Designing an antibody Fv against a HEAT repeat protein

The target was a HEAT repeat domain-containing protein from Aquificota, or possibly one domain of it: MDFDDKLILGLKNPITQTRMFVIELIGRRRVEKAVEHLCQLARDSEDTYELVTIFNALHAIGAQGALECMKELADRKNNHILKKHIEQLLG

The starting Fv had a heavy chain (HC) and a light chain (LC), each numbered sequentially: VH: EVQLVESGGGLVQPGGSLRLSCAASGFTYSNPSMHWVRQAPGKGLEWVASISSSGSYTYYADSVKGRFTISADTSKNTAYLQMNSLRAEDTAVYYCARDDYYGVPQSLAYWGQGTLVTVSS VL: DIQMTQSPSSLSASVGDRVTITCRASQSVYKILAWYQQKPGKAPKLLIYSASTLQSGVPSRFSGSRSGTDFTLTISSLQPEDFATYYCQQLIKSPYTFGQGTKVEIK

The two are predicted to dock like this:
Amino acid sequence: MDFDDKLILGLKNPITQTRMFVIELIGRRRVEKAVEHLCQLARDSEDTYELVTIFNALHAIGAQGALECMKELADRKNNHILKKHIEQLLG
Amino acid sequence: EVQLVESGGGLVQPGGSLRLSCAASGFTYSNPSMHWVRQAPGKGLEWVASISSSGSYTYYADSVKGRFTISADTSKNTAYLQMNSLRAEDTAVYYCARDDYYGVPQSLAYWGQGTLVTVSS
Amino acid sequence: DIQMTQSPSSLSASVGDRVTITCRASQSVYKILAWYQQKPGKAPKLLIYSASTLQSGVPSRFSGSRSGTDFTLTISSLQPEDFATYYCQQLIKSPYTFGQGTKVEIK
């Protein structure tokens, strides 16, 4: 199990501050295989700060799967801060 | 200097198979997403398939799902399009393309010369 | 699926003319839209990415703009080498659809 696999497991950490750090590190390392895991966490989250943190990570990864995920989530969720944030990230 | 070179096109009967290759050289970033785009004679561009830079995600146009498979061999800097159960409407010039952009936004910044696939009795 | 409706399908223009080509997305693609130029027998060439950013080596007479889901490619003063077919493409969501193309011809 490599380091990126361990980061992906960290997305299940119940401690929010730890999970936020893991999300940020996944983005900085551009861990493409984490995209669907980040997307699932975002689907299950109603925490605006977590959602914004996940979107920042998805944007940093930049793969087509990450972009598609952000669009689908922003369209589906009734969260005006997230919709404004994706406009700032993607235009 | 950067280059994409497609190969593997040719004449094939309906129901047949072909494997296209796209060899990349001269790029400083060696693991981009790769794309196949086709153009039927006298027609516009049609996106066919994409593979993400990690190879973890593949995407297909509905017209080719189940028949075509995109893959990549990063050790050879080569992407492939396996085309099975070919039909007359698959007749086109097939281009490979890649972005060279790290992060968002996405585009097809580099294109090969194309390889012709003709599906005919 | 996101449809990209490009217009006009063709136009005739003279050297020096201002040319405008439009592309409408059926839903938001943000700025994840590219413009390509294709000459007969050649591969497409990227002109503009991110709706308005000029690719390296592309002349400054080319520009792109966005208003919501409407995108515009403008050639401020048409040159003889600009007679070609132009395509837009969205890359936010698969299938990564192209517009139908706009052929620019010499009047």

All the structures and binding outcomes here were predicted by computer rather than measured.

The first round combined HC S52R with LC S28N and S94A. These serines had hydrogen-bonded to target E32, K71 and E68, respectively. Against the starting design, our reference, predicted binding was judged about equivalent. The asparagine added a bond to target E87, but the E68 bond and several to E32 disappeared. Gains may have offset losses, and the reference stayed.

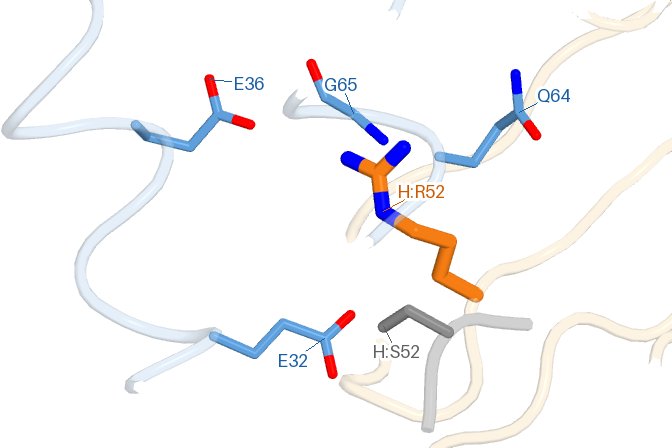
HC S52R near target E32, E36, Q64 and G65, with the old side chain gray, the new one orange and target residues blue. In every panel, a dashed line is a polar contact in that particular model; the discussion ignores those that don't recur across predictions.

Next came HC Y102I and LC K93R. The tyrosine had grazed target R30, while the lysine lay against E68 and K71 and formed a salt bridge with E72. Swapped into the reference, the pair impaired predicted binding. The isoleucine still grazed R30, the arginine bridged to target D75 instead, and new contacts appeared elsewhere, leaving the decline without a clear explanation.

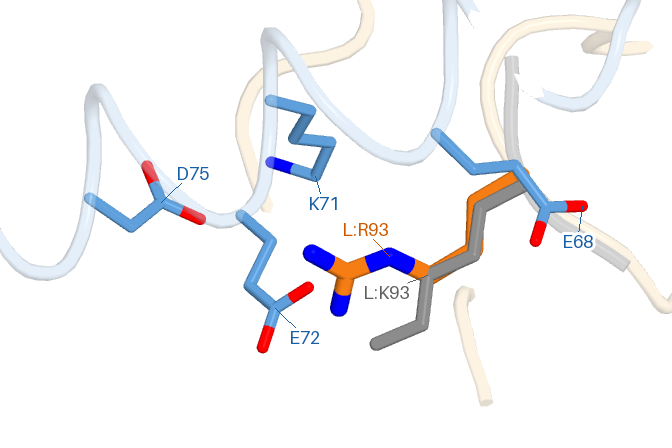
LC K93R with target E68, K71, E72 and D75.

Round three tried LC I92L and Y96R. The isoleucine had rested against target L67 and K71, sharing a backbone hydrogen bond with E68, and the tyrosine against Q64. The variant was expected to bind far less tightly than the reference. It could not be placed reliably on the target, so there were no new contacts to interpret.

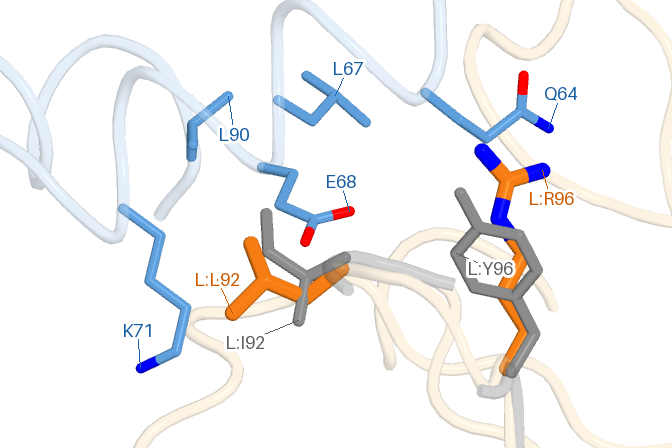
LC I92L and Y96R, overlaid on the reference pose, with target Q64, L67, E68, K71 and L90.

In round four, HC S33K and S52D replaced one serine that skimmed target Q64 and another that bonded to E32. Computed binding was judged far worse. The lysine only skimmed Q64 too, the aspartate found no stable partner, and HC S54 lost its hold on E32. Repulsion between aspartate and glutamate was a plausible cause, though the lysine may have contributed.

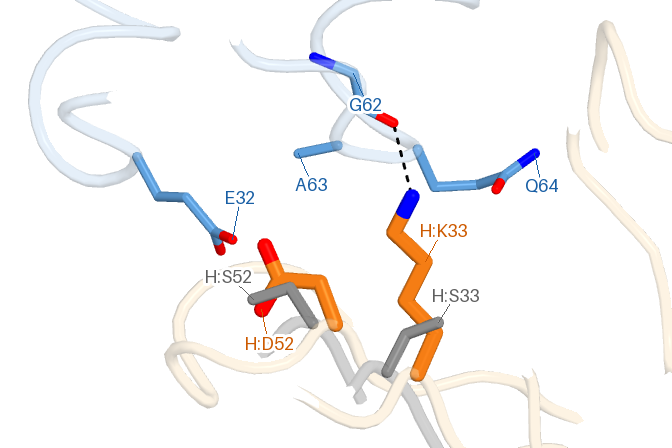
HC S33K and S52D with target E32, G62, A63 and Q64.

Round five paired HC Y57T with LC Y96R. The first tyrosine had covered target E32 and V35 and bonded to the E36 backbone; the second touched Q64. Together, the mutations weakened modelled binding. The arginine hydrogen-bonded to Q64, but the threonine lost contact, and HC S52 and S54 lost bonds to E32. Threonine was probably too short to stand in for the ring.

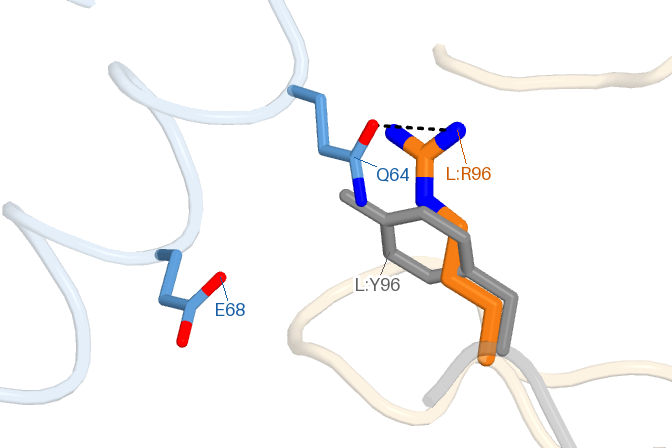
LC Y96R with target Q64 and E68.

Round six brought HC V104N and LC S28R. The valine had brushed target H59 and G62, and the serine's backbone had bonded to K71. This variant was expected to bind more tightly, and it became the reference. The asparagine made no lasting contact, while the arginine kept the backbone bond and added a salt bridge to target D75. That charge pairing seemed the likelier source of the gain.

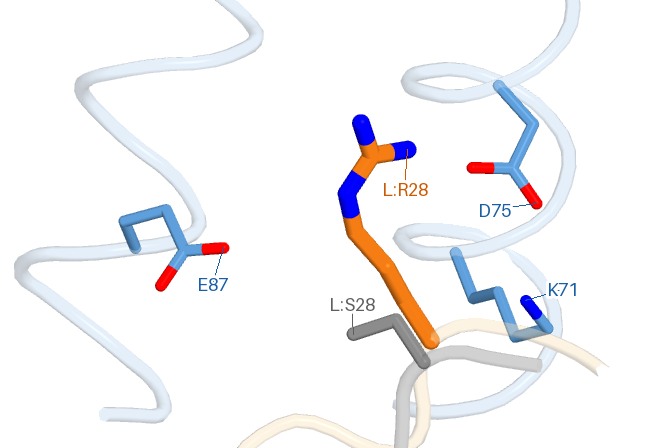
LC S28R with target K71, D75 and E87.

Then came HC S54H and Y57M with LC S94H. HC S54 had gripped target E32, the tyrosine had contacted E32, K33, V35 and E36, and the LC S94 backbone had bonded to E68. Predicted binding came out far worse than the reference. No trustworthy arrangement of the complex emerged, so crowding by the two histidines and loss of the tyrosine ring remained only guesses.

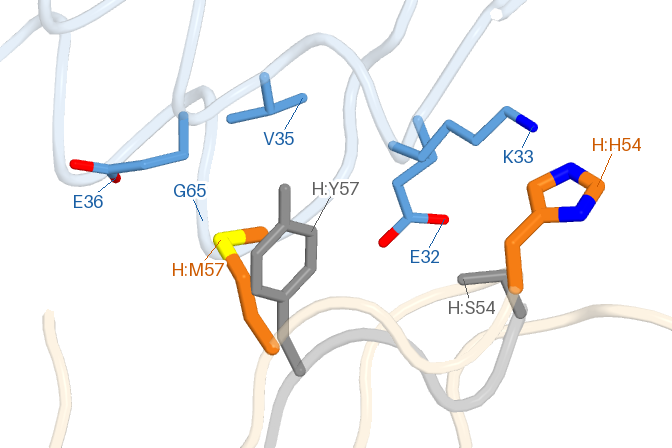
HC Y57M and S54H with target E32, K33, V35, E36 and G65.

Round eight tested HC S53T and LC Y30F. The serine had only just reached target E32, whereas the tyrosine sat among K71, I86, E87 and L90. The swap reduced predicted binding. Threonine changed little, but phenylalanine traded K71 and E87 for G91, and LC R66 lost a salt bridge to target E87. The tyrosine hydroxyl may have suited the charged rim of this hydrophobic patch.

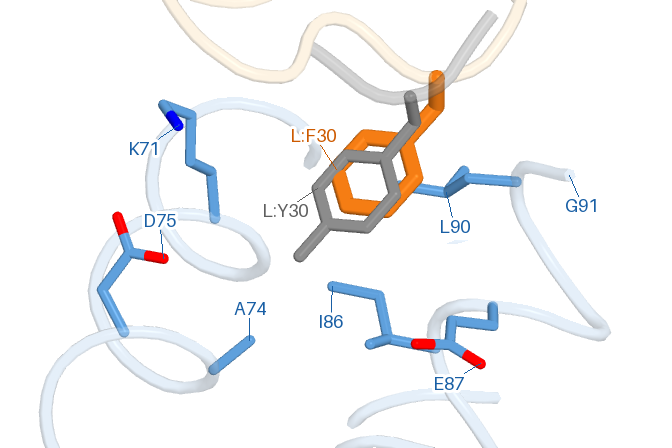
LC Y30F with target K71, I86, E87, L90 and G91.

Round nine combined HC Y57R and LC R28K, replacing the tyrosine along target E32, K33, V35 and E36 and the arginine paired with D75. The variant was expected to bind less tightly than the reference. The new arginine formed a salt bridge with target E36, and the lysine with E87. Apparently these did not repay the loss of the ring's broad contact and the D75 pairing.

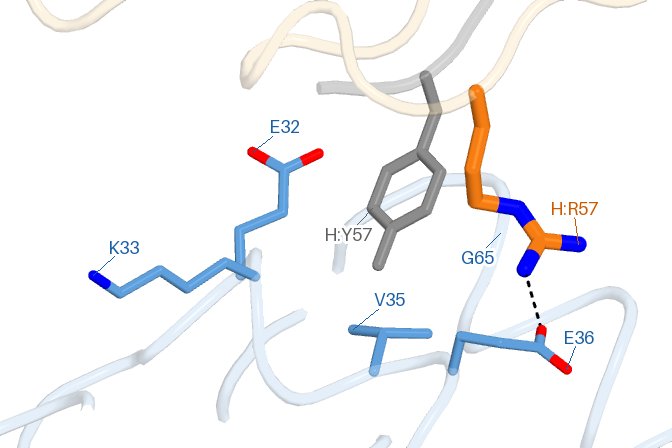
HC Y57R with target E32, K33, V35, E36 and G65.

Round ten introduced HC A109Y with LC R28Y and Y96L. The alanine had no regular partner, the arginine bridged to target D75, and the tyrosine leaned on Q64. Modelled binding was judged better, and all three mutations were carried forward. LC Y28 gave up D75 to lie against target E87 and hydrogen-bond to it, LC L96 still met Q64, and HC Y109 stayed off the target. HC S50, S53 and S56 also gained contacts, so the benefit may have come from a better fit across both chains.

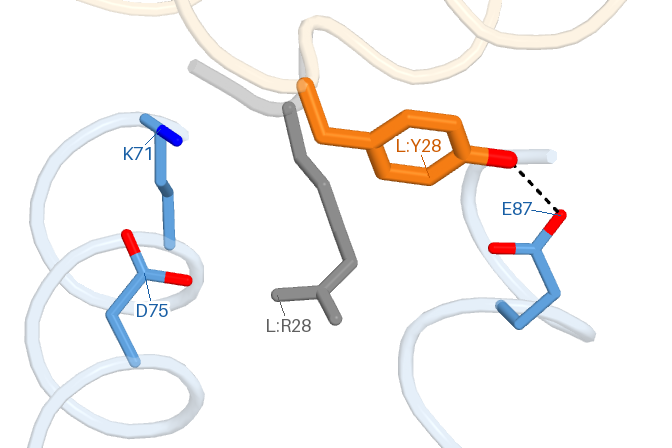
LC R28Y with target K71, D75 and E87.

In round eleven, HC S50Q and LC I92F replaced the serine now bonded to target Q64 and the isoleucine against L67 and K71. Placed in the reference, they severely impaired predicted binding, and no dependable bound structure was found. Both side chains had grown and may not have fitted. As in round three, LC I92 was a suspect, but it was never changed alone.

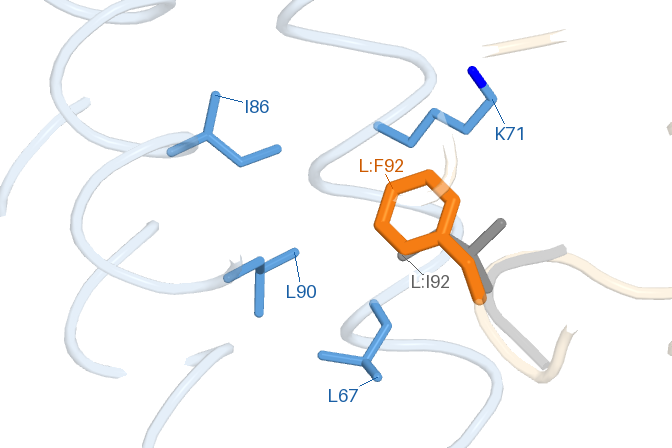
LC I92F, overlaid on the reference pose, with target L67, K71, I86 and L90.

Round twelve made the neighbouring mutations HC Q106R and S107A. The glutamine had bonded to the target G62 backbone and touched L67, while the serine had no consistent contact. The variant was expected to bind more tightly and took over as the reference. The arginine dropped the G62 bond and lay along Q64 and L67; the alanine remained out of contact. Arginine's long side chain may have covered this surface better, although an effect of alanine on loop shape was also possible.

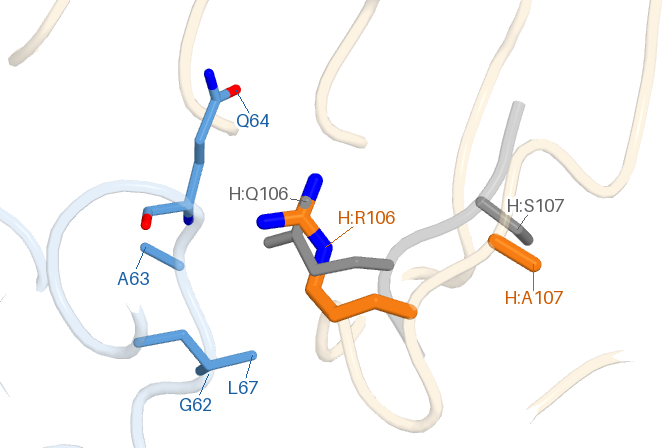
HC Q106R and S107A with target G62, A63, Q64 and L67.

Next were HC D99Q and G103I with LC I32V. The aspartate had no stable target contact, the glycine grazed target G62, and the isoleucine nestled against L67 and L90. Computed binding was judged worse. Neither new HC residue engaged the target, the shorter valine scarcely reached the leucines, and HC Y59, HC R106 and LC R66 each lost a contact. Looser packing or a disturbed HC loop could have been responsible.

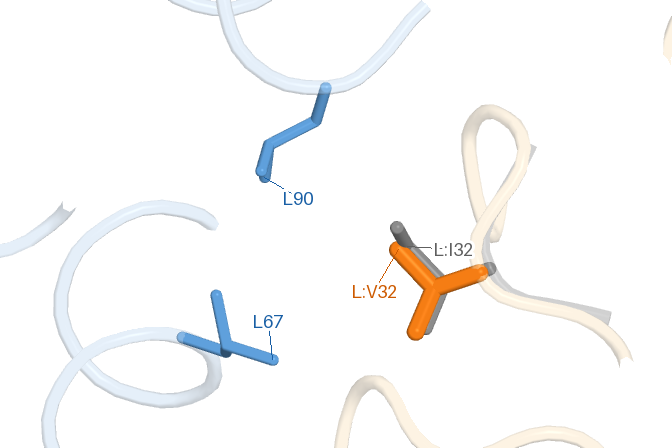
LC I32V with target L67 and L90.

Round fourteen tried LC Y28F and L96Q, where the tyrosine had bonded to target E87 and the leucine had touched Q64. These changes lowered predicted binding. Glutamine still touched Q64, but phenylalanine kept only the backbone bond to target K71, and the salt bridge from LC R66 to E87 vanished. This suggested that the missing hydroxyl had helped organize the contacts around E87.

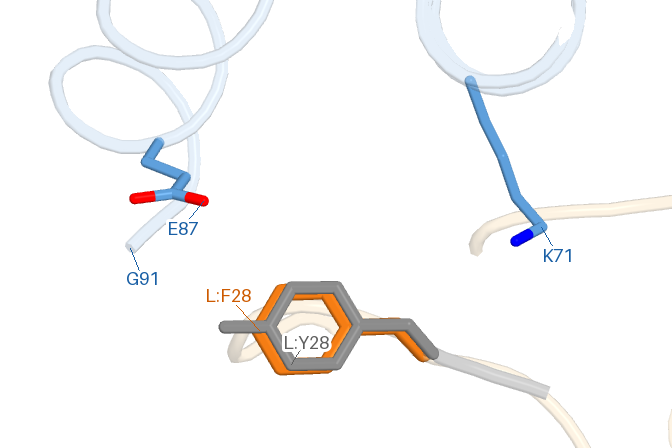
LC Y28F with target K71, E87 and G91.

Round fifteen combined HC S50T and N104Q with LC S94A. Both serines had hydrogen-bonded to target Q64, and the asparagine had brushed H59, G62 and L67. The variant was expected to bind less tightly than the reference. Both serine bonds to Q64 went, the glutamine lost touch with the target, and contacts with E32 and K33 thinned. Q64 found new partners in HC R106 and LC I92, but they apparently did not compensate.

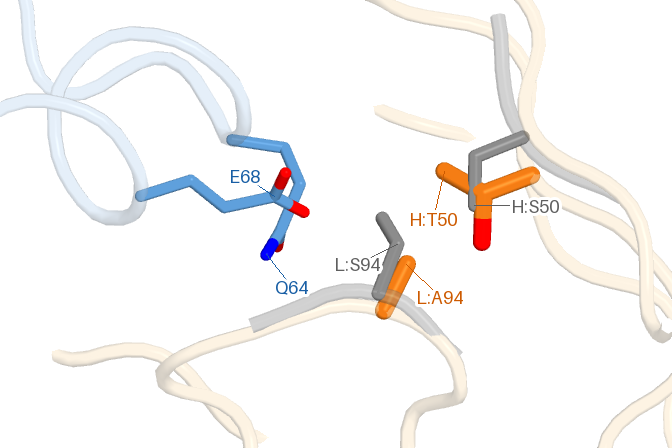
LC S94A and HC S50T with target Q64 and E68.

Round sixteen paired HC Y102S with LC K93H. The tyrosine had rested on target R30 and the lysine on E68. Predicted binding was judged about the same, so the reference stood. The serine hardly reached R30, while the histidine kept E68 and added a hydrogen bond to target E72. Small gains and losses may have cancelled.

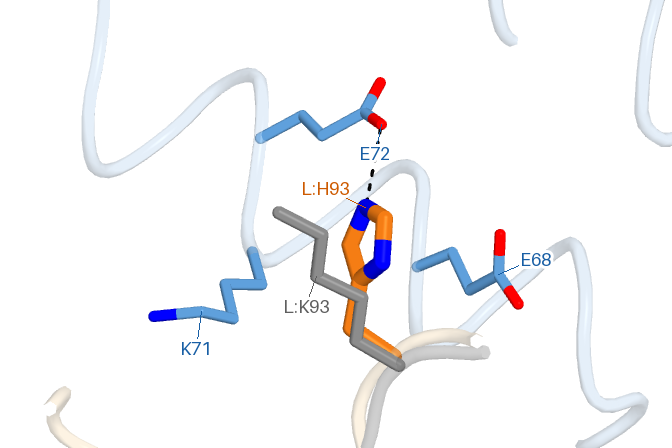
LC K93H with target E68, K71 and E72.

In round seventeen, HC Y102H and LC Y30W replaced the tyrosine on target R30 and the one among K71, I86, E87 and L90. Put into the reference, they impaired modelled binding. Tryptophan touched more of the target and even bonded to E87, but the histidine let go of R30, and LC K31 lost its backbone bond to target L90. The bigger ring may have won its contacts by displacing its neighbour.

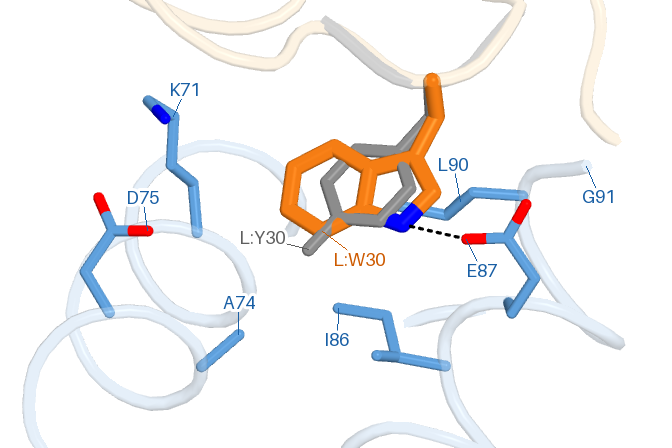
LC Y30W with target K71, A74, I86, E87, L90 and G91.

Round eighteen revisited LC I32V and K93H, at sites touching target L67 and L90, and E68, respectively. The variant was expected to bind about as well as the reference and was not kept. Valine retained only L67, and histidine again bonded to target E72. Since both variants with this histidine came out level, the valine seemed tolerable, pointing toward the HC mutations as the trouble in round thirteen.

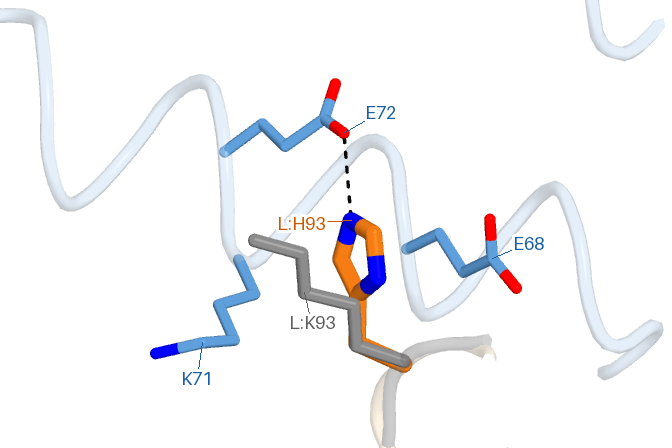
LC K93H beside target E68, K71 and E72.

The best design was therefore the one from round twelve, carrying HC V104N, Q106R, S107A and A109Y with LC S28Y and Y96L. It was predicted to bind far better than the start, with a confidently modelled interface.

Its sequence was: VH: EVQLVESGGGLVQPGGSLRLSCAASGFTYSNPSMHWVRQAPGKGLEWVASISSSGSYTYYADSVKGRFTISADTSKNTAYLQMNSLRAEDTAVYYCARDDYYGNPRALYYWGQGTLVTVSS VL: DIQMTQSPSSLSASVGDRVTITCRASQYVYKILAWYQQKPGKAPKLLIYSASTLQSGVPSRFSGSRSGTDFTLTISSLQPEDFATYYCQQLIKSPLTFGQGTKVEIK

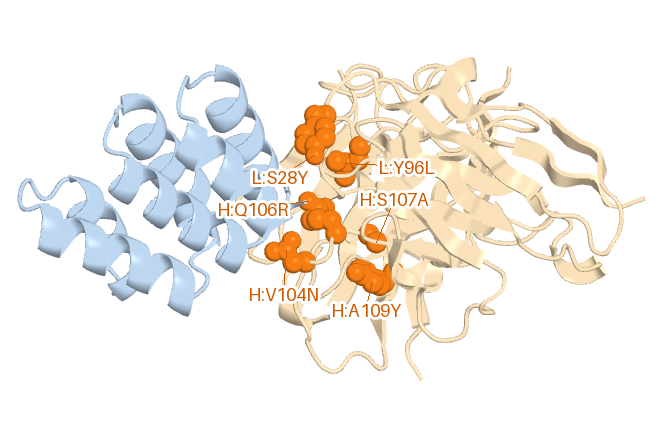
The whole final complex, with the target pale blue, the binder pale orange and side chains that differ from the start as orange spheres.

So what did this target want from a binder? Mutations always came in groups, so the lessons for single positions were inferences. Around target E32, the predictions favored small hydrogen-bonding serines at HC 52, 53 and 54, with tyrosine at HC 57 lying along the adjacent helix and HC Y59 reaching the target G65 backbone. Around target Q64 and L67, they favored serines at HC 50 and LC 94, leucine at LC 96, arginine at HC 106 and isoleucine at LC 92. Near target K71, E87 and L90, they favored tyrosines at LC 28 and 30, each offering both a ring and a hydroxyl, supported by LC R66 and the backbone of LC K31.

The predictions left some freedom at LC 32 and 93. They argued against an acid facing target E32, replacing the ring at HC 57, reshaping LC I92, putting arginine at LC 96, and exchanging the two LC tyrosines for other aromatics. An extra salt bridge or a larger side chain generally did not improve predicted binding when it came with the loss of the hydrogen bonds around it.